Interviewer: The target is integration host factor from Actinomycetes, possibly a single domain of it: MTATEKKQQAARDKLTELGAAYNAAEEQLDAARTALNEGIVEVLKARTLGPSEVTRLVPYERQHVGRISKAAGIPPLRERTVVSAKKAAGGESSS

The starting design is a 91-residue minibinder: SVLDQPPIDKMTREELEAYAERLGEEMDRTLERMKTDMREGMALVKKLQASGMSKETIALAANITMAKYNILAEFYGVLASRRQDVMEALS

The two are predicted to dock like this:
Amino acid sequence: MTATEKKQQAARDKLTELGAAYNAAEEQLDAARTALNEGIVEVLKARTLGPSEVTRLVPYERQHVGRISKAAGIPPLRERTVVSAKKAAGGESSS
Amino acid sequence: SVLDQPPIDKMTREELEAYAERLGEEMDRTLERMKTDMREGMALVKKLQASGMSKETIALAANITMAKYNILAEFYGVLASRRQDVMEALS
């Protein structure tokens, strides 16, 4: 193998090594994110914390916490809404 | 792939010119990935800090962010060295 061929092979080997190391680092980071998301799902399922409380405690926006909850199949939290009050009021004779 | 090229001394001038361009494009993509990875990693670290996560968890995220950056910097350096060899062969 010529000196030029050895140099090219060393470059290929190094790039392959670095690509594998990068992918392994990405997998570790993804594992950390997965563990955080599982913790969020756990406290929401148990009703230990609500979405607003979780949003204040985790590095996610409220919409993102909502998407995690929905994807995990967690039933919507029971909240009284103006719509519910409007439905009750709309059935009254005062209008 | 930039890894699947014949040795520089066995490439035509047209092949060398195309290879230099592909290496440059890969270098540009590597730089953009470095910027994006650092921005996203630092944002994650800040969010973990604000959330009161353990010091160990915060350090892990920061260390992985720095490791990815350093790996890509080495990747960039190998590409740059290869491109320089191609440019010298073209000169």
């Amino acid at each position: 193998m010529t000196a030029t061929e050895k140099k090219q092979q060393a470059a290929r080997d190094k790039l392959t090594e670095l690509g594998a190391a990068y992918n392994a680092a990405e997998e570790q980071l993804d594992a950390a994110r997965t563990a955080l998301n599982e913790g969020i799902v756990e406290v929401l399922k148990a009703r230990t914390l609500g979405p607003s409380e979780v949003t204040r405690l985790v590095p996610y926006e409220r919409q993102h916490v909502g998407r995690i909850s929905k994807a995990a199949g967690i039933p919507p939290l029971r909240e009284r809404t103006v719509v519910s009050a409007k439905k009750a009021a709309g059935g009254e004779s005062s209008s | 792939s930039v890894l699947d090229q014949p040795p520089i001394d066995k490439m035509t001038r047209e092949e060398l010119e195309a290879y230099a361009e592909r290496l440059g494009e890969e270098m540009d993509r590597t730089l953009e990935r470095m910027k994006t990875d650092m921005r996203e990693g630092m944002a994650l670290v800040k969010k973990l800090q604000a959330s009161g996560m353990s010091k160990e968890t915060i350090a892990l995220a920061a260390n992985i962010t720095m490791a990815k950056y350093n790996i890509l910097a080495e990747f960039y350096g190998v590409l740059a060295s290869r491109r320089q060899d191609v440019m010298e062969a073209l000169s």

How does it sit?

Designer: Its second helix lies along the target from K7 to L29, its first helix reaches target Y22, V58 and P59, and its opening loop meets the stretch from T4 to L15. All structures and binding outcomes here are computed predictions, not laboratory measurements. Each trial mutates the running best, initially this design.

Interviewer: What does D37L do to the binder?

Designer: D37 hydrogen-bonds to target Y22, near the like charge of E26. Predicted affinity falls sharply, and no reliable pose emerges. Losing the hydrogen bond probably outweighs any relief from repulsion.

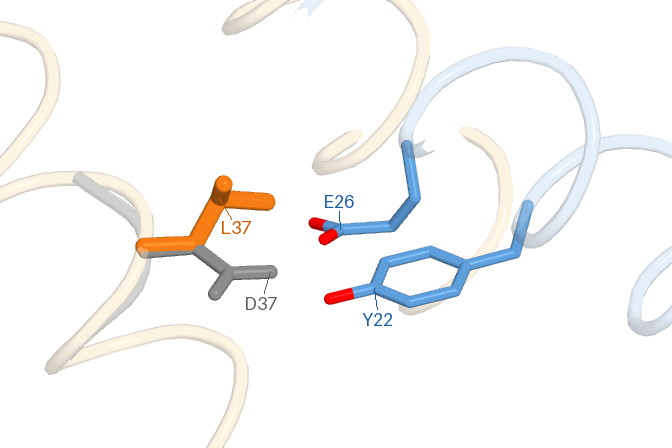
D37L is overlaid on the earlier pose, with the old side chain gray, the new one orange, and target Y22 and E26 blue. Here and below, any dashes link polar atoms that lie close in one sampled model; only those that persist from model to model count as bonds in the text.

Interviewer: And I64A, in the second helix?

Designer: I64 rests against target A25, Q28 and L29. The variant is expected to be a much stronger binder and becomes the running best. Alanine keeps A25 and L29, and binder K68 gains contact with L29. A smaller side chain may let the helices settle together.

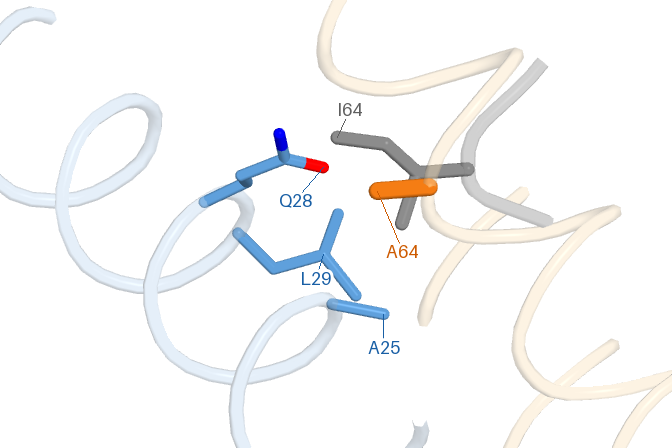
I64A is shown with target A25, Q28 and L29.

Interviewer: What about K68N?

Designer: K68 lies across target Y22, A25 and L29 and forms a salt bridge with E26. Predicted affinity falls steeply, leaving the placement uncertain. Asparagine presumably lacks both the reach and the charge for that role.

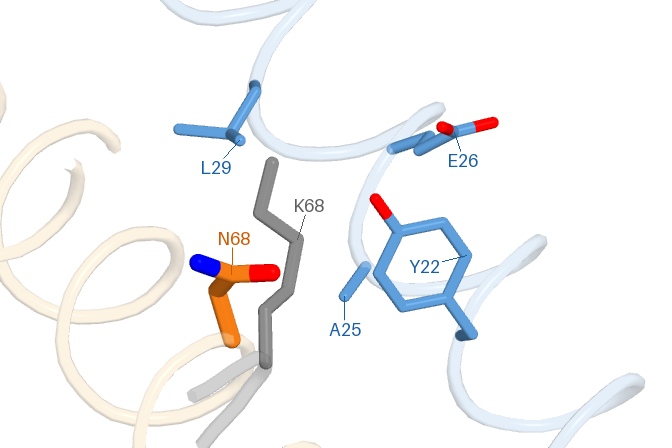
K68N appears beside target Y22, A25, E26 and L29.

Interviewer: How does A64L fare?

Designer: A64 touches target A25 and L29. With leucine, the design is expected to be a weaker binder. It adds Q28, matching isoleucine's contacts, which suggests that bulk here holds the helices apart despite touching more residues.

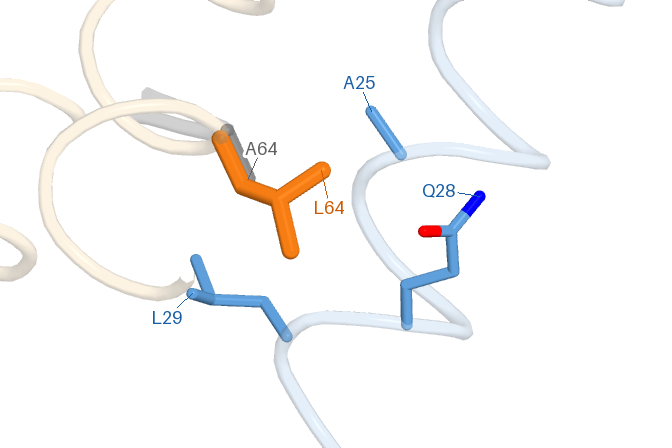
A64L faces target A25, Q28 and L29.

Interviewer: What if P6T, K47N and A67Y come together?

Designer: P6 grazes target Q8, K47 meets Y60 and H64 in this model, and A67 skims A25. Predicted affinity falls. T6 has no stable partner, N47 touches target P59, and Y67 touches A21. Contacts from binder P7 to target E5 and binder M53 to target L36 disappear, but no single mutation can be blamed.

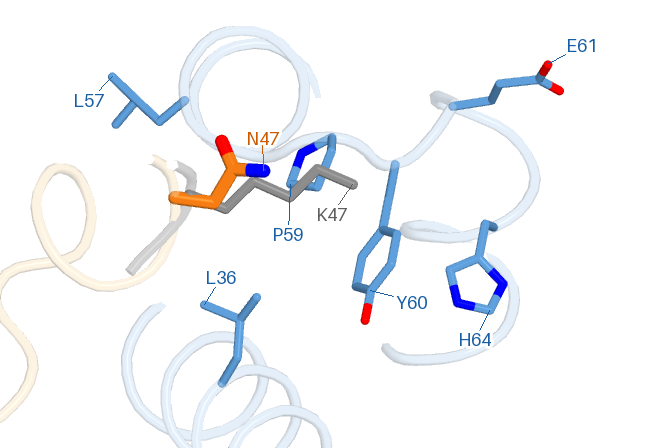
K47N is shown with target L36, L57, P59, Y60, E61 and H64.

Interviewer: And A61F?

Designer: A61 lightly touches target L29 and A32. This is expected to be a far weaker binder, with no dependable pose. There is probably too little room for a ring.

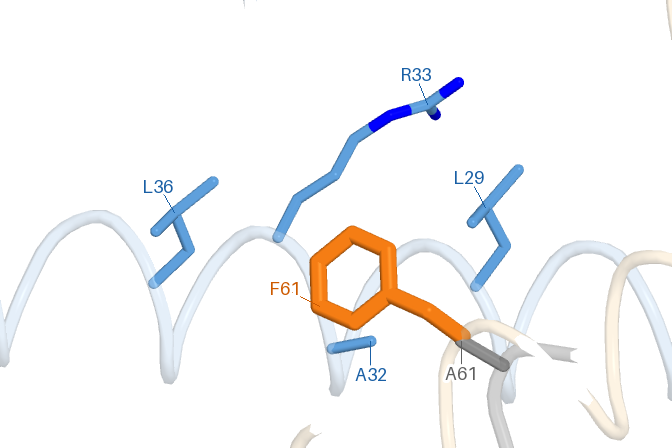
A61F appears with target L29, A32, R33 and L36.

Interviewer: What happens with L44K, in the first helix?

Designer: L44 leans on target R33. Predicted affinity falls a long way, and the complex cannot be modelled with confidence. Lysine would put a positive charge beside that arginine, a likely source of repulsion.

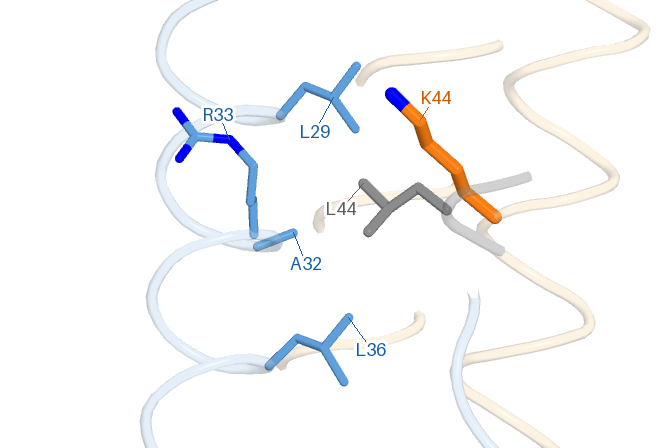
L44K is drawn beside target L29, A32, R33 and L36.

Interviewer: And L44F?

Designer: It replaces the same leucine against target R33, and predicted affinity falls. The ring reaches target L29, A32, R33 and P59, while binder A64 loses target A25. Its bulk may disturb neighbouring packing, so being nonpolar seems insufficient.

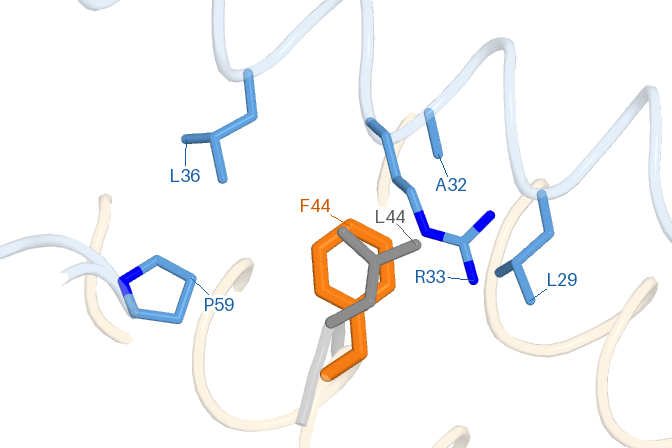
L44F is shown among target L29, A32, R33, L36 and P59.

Interviewer: What does L3Q do in the opening loop?

Designer: L3 touches target R12 and L15, with a backbone hydrogen bond to R12. Predicted affinity is about level, so leucine stays. Glutamine retains only L15, suggesting that the R12 contacts contribute little.

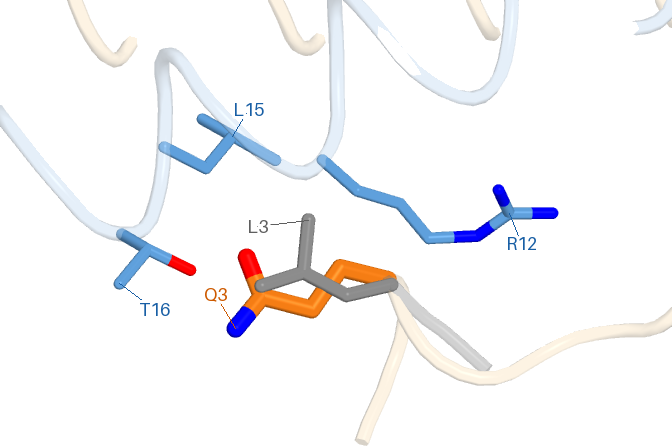
L3Q appears with target R12, L15 and T16.

Interviewer: And P6H?

Designer: P6 only brushes target Q8. The variant is expected to be a weaker binder. Histidine also brushes Q8, but binder L3 loses target R12 and binder P7 loses target E5. Proline's rigidity may help shape the loop.

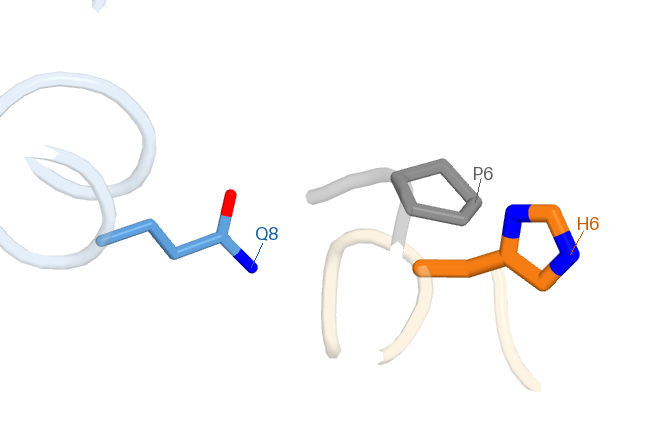
P6H is shown beside target Q8.

Interviewer: How about A64Y, L72M and R82Y together?

Designer: A64 meets target A25 and L29, L72 rests on Y22, and R82 touches and hydrogen-bonds to Q8. Predicted affinity falls heavily, with no trustworthy pose. Crowding at 64 would fit the earlier trials, though this one cannot isolate it.

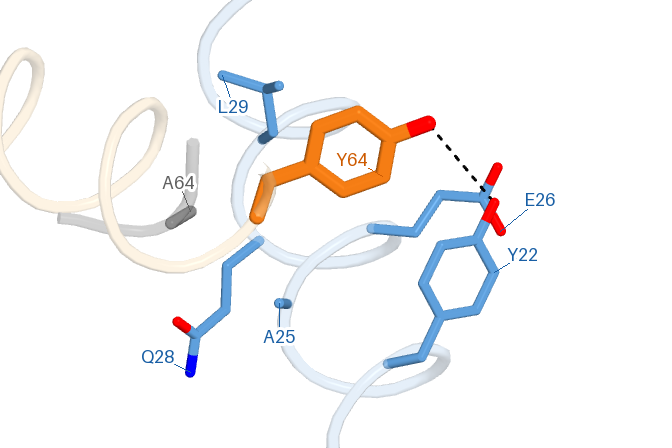
A64Y appears with target Y22, A25, E26, Q28 and L29.

Interviewer: What about D9T?

Designer: D9 grazes target T4. Predicted affinity hardly moves, and aspartate stays. Threonine makes fuller contact with T4, apparently to little benefit.

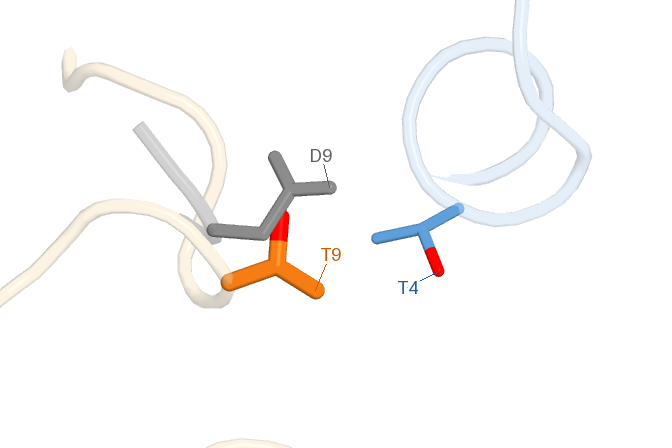
D9T is drawn next to target T4.

Interviewer: And R82M?

Designer: R82 lies against target Q8 and hydrogen-bonds to it. Predicted affinity rises, making this the running best. Methionine meets target A11 and L15, while binder I8 gains T4 and Q8, including a backbone hydrogen bond to Q8. Binder A64 loses target A25. A flexible nonpolar chain probably suits the A11 and L15 patch and may free Q8 for the loop.

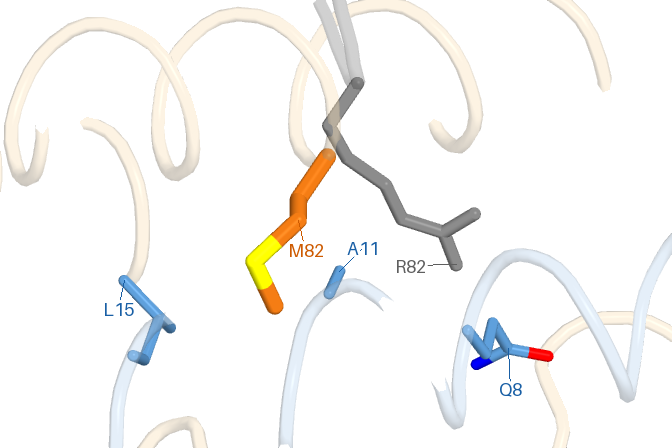
R82M is shown with target Q8, A11 and L15.

Interviewer: What does F75I change?

Designer: F75 covers target L15 and L18. Predicted affinity is essentially unchanged, so the running best stands. Isoleucine covers both leucines, suggesting that a ring is unnecessary, although binder E74 loses its salt bridge to target K14.

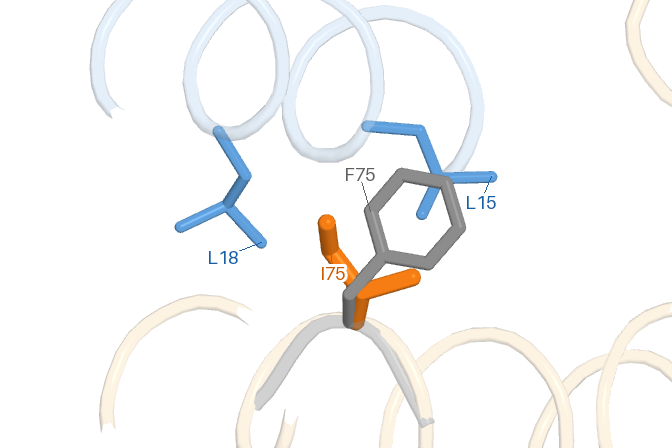
F75I faces target L15 and L18.

Interviewer: And K47G, S51M and F75I combined?

Designer: K47 now just skims target L36, S51 skims L36 and L57, and F75 covers L15 and L18. The result is expected to be a stronger binder, and all three mutations carry forward. M51 nestles among target L36, I40, V43, L57 and V58, G47 makes only glancing contacts, and I75 keeps both leucines. Binder L44, A50 and M53 gain target L36, L57 and G39, respectively. Filling that hydrophobic pocket is a plausible reason, but methionine's effect cannot be separated from the others.

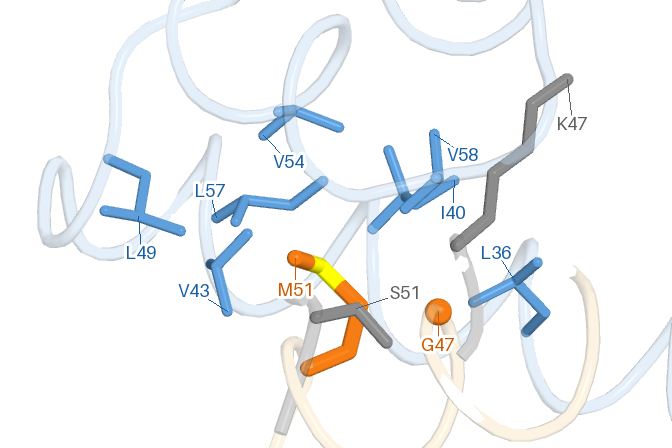
S51M and K47G appear with target L36, I40, V43, L49, V54, L57 and V58.

Interviewer: How does K10N fare?

Designer: K10 forms a salt bridge with target E5. Predicted affinity holds about steady, and lysine stays. Asparagine has no lasting contact, so the bridge seems dispensable, perhaps because repulsion between binder D9 and target E5 disappears too.

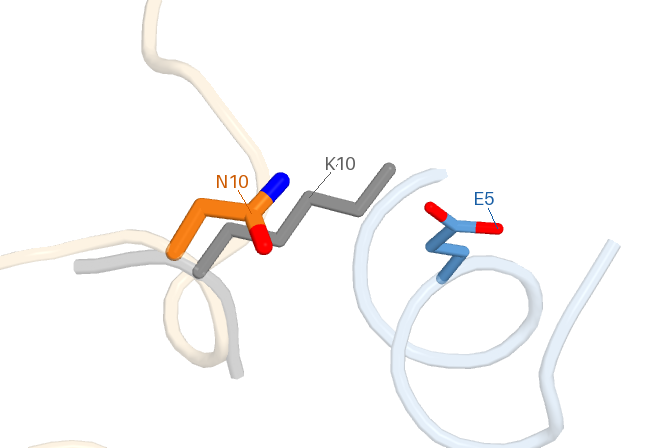
K10N is shown beside target E5.

Interviewer: What about R33K, L72Y and D85S?

Designer: Binder R33 and L72 both touch target Y22, and D85 forms a salt bridge with target K7. The variant is expected to bind about equally well and is not kept. K33 barely reaches Y22, Y72 maintains that contact, and S85 hydrogen-bonds to K7. Binder E74 regains its bridge to target K14, while binder M82 loses A11 and L15. Gains and losses may cancel.

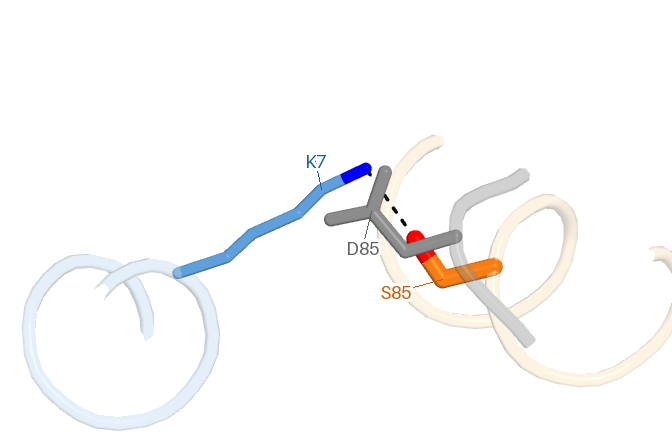
D85S appears next to target K7.

Interviewer: And I71V?

Designer: I71 sits against target L18, A21 and Y22. There is little change in predicted affinity, so isoleucine remains. The shorter valine gives up only A21, apparently a minor contact.

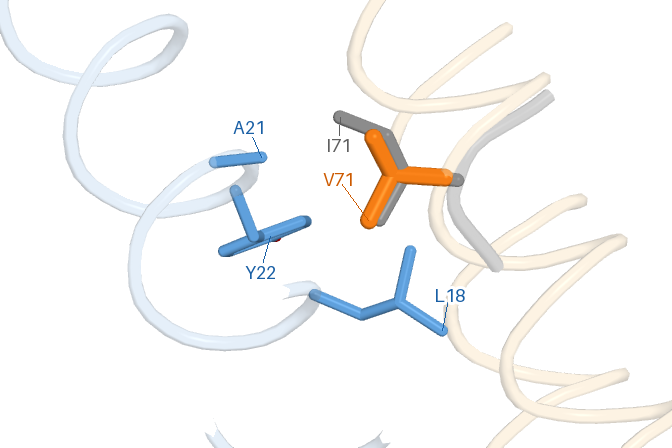
I71V is drawn with target L18, A21 and Y22.

Interviewer: What do I8N, G47P and L60V do together?

Designer: I8 touches target T4 and Q8, with a backbone hydrogen bond to Q8. G47 grazes target L36, L57 and V58, and L60 meets Q28. Predicted affinity falls. P47 presses against glycine's neighbours plus target P59, and V60 keeps Q28, but N8 has no stable partner and the surrounding loop contacts shift. Losing that loop anchor may be the cost, though the other mutations could contribute.

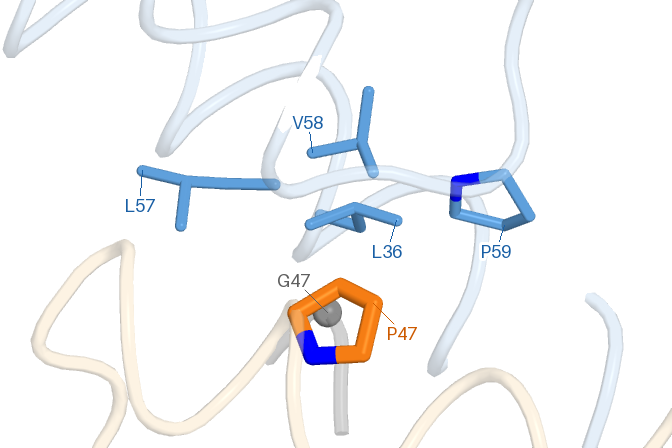
G47P is shown with target L36, L57, V58 and P59.

Interviewer: Which design is best overall?

Designer: The one carrying K47G, S51M, I64A, F75I and R82M, which is expected to be a much stronger binder than the start: SVLDQPPIDKMTREELEAYAERLGEEMDRTLERMKTDMREGMALVKGLQAMGMSKETIALAANATMAKYNILAEIYGVLASMRQDVMEALS

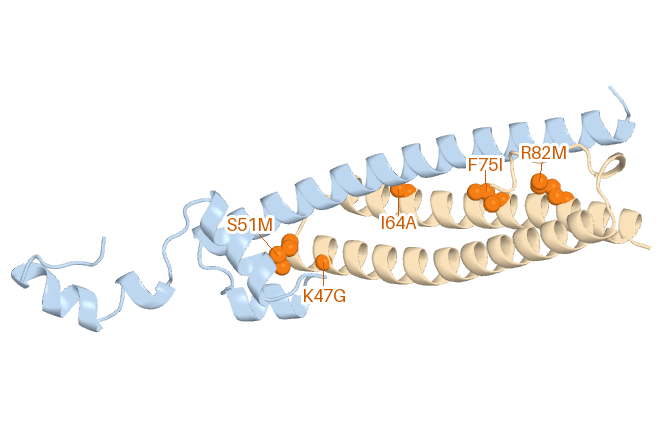
The final complex shows the target in pale blue, the binder in pale orange, and side chains differing from the start as orange spheres.

Interviewer: What does this target want from a binder?

Designer: The predictions favor a nonpolar face sized to fit. Binder I71, I75, V78, L79 and M82 cover the target from A11 to Y22, with valine tolerated at 71 and phenylalanine at 75. Opposite target L29, they favor alanine at 61 and 64. Leucine suits 44, and methionine at 51, tried alongside glycine at 47, fills the pocket around target L36 and L57.

Among polar contacts, they favor keeping binder D37 hydrogen-bonded to target Y22 and binder K68 paired with target E26, whereas the K10 salt bridge appears optional. In the binder's loop, they favor proline at 6 and possibly isoleucine at 8. They argue against bulk at 61 or 64, lysine or phenylalanine at 44, and giving up the polar pairings at 37 and 68.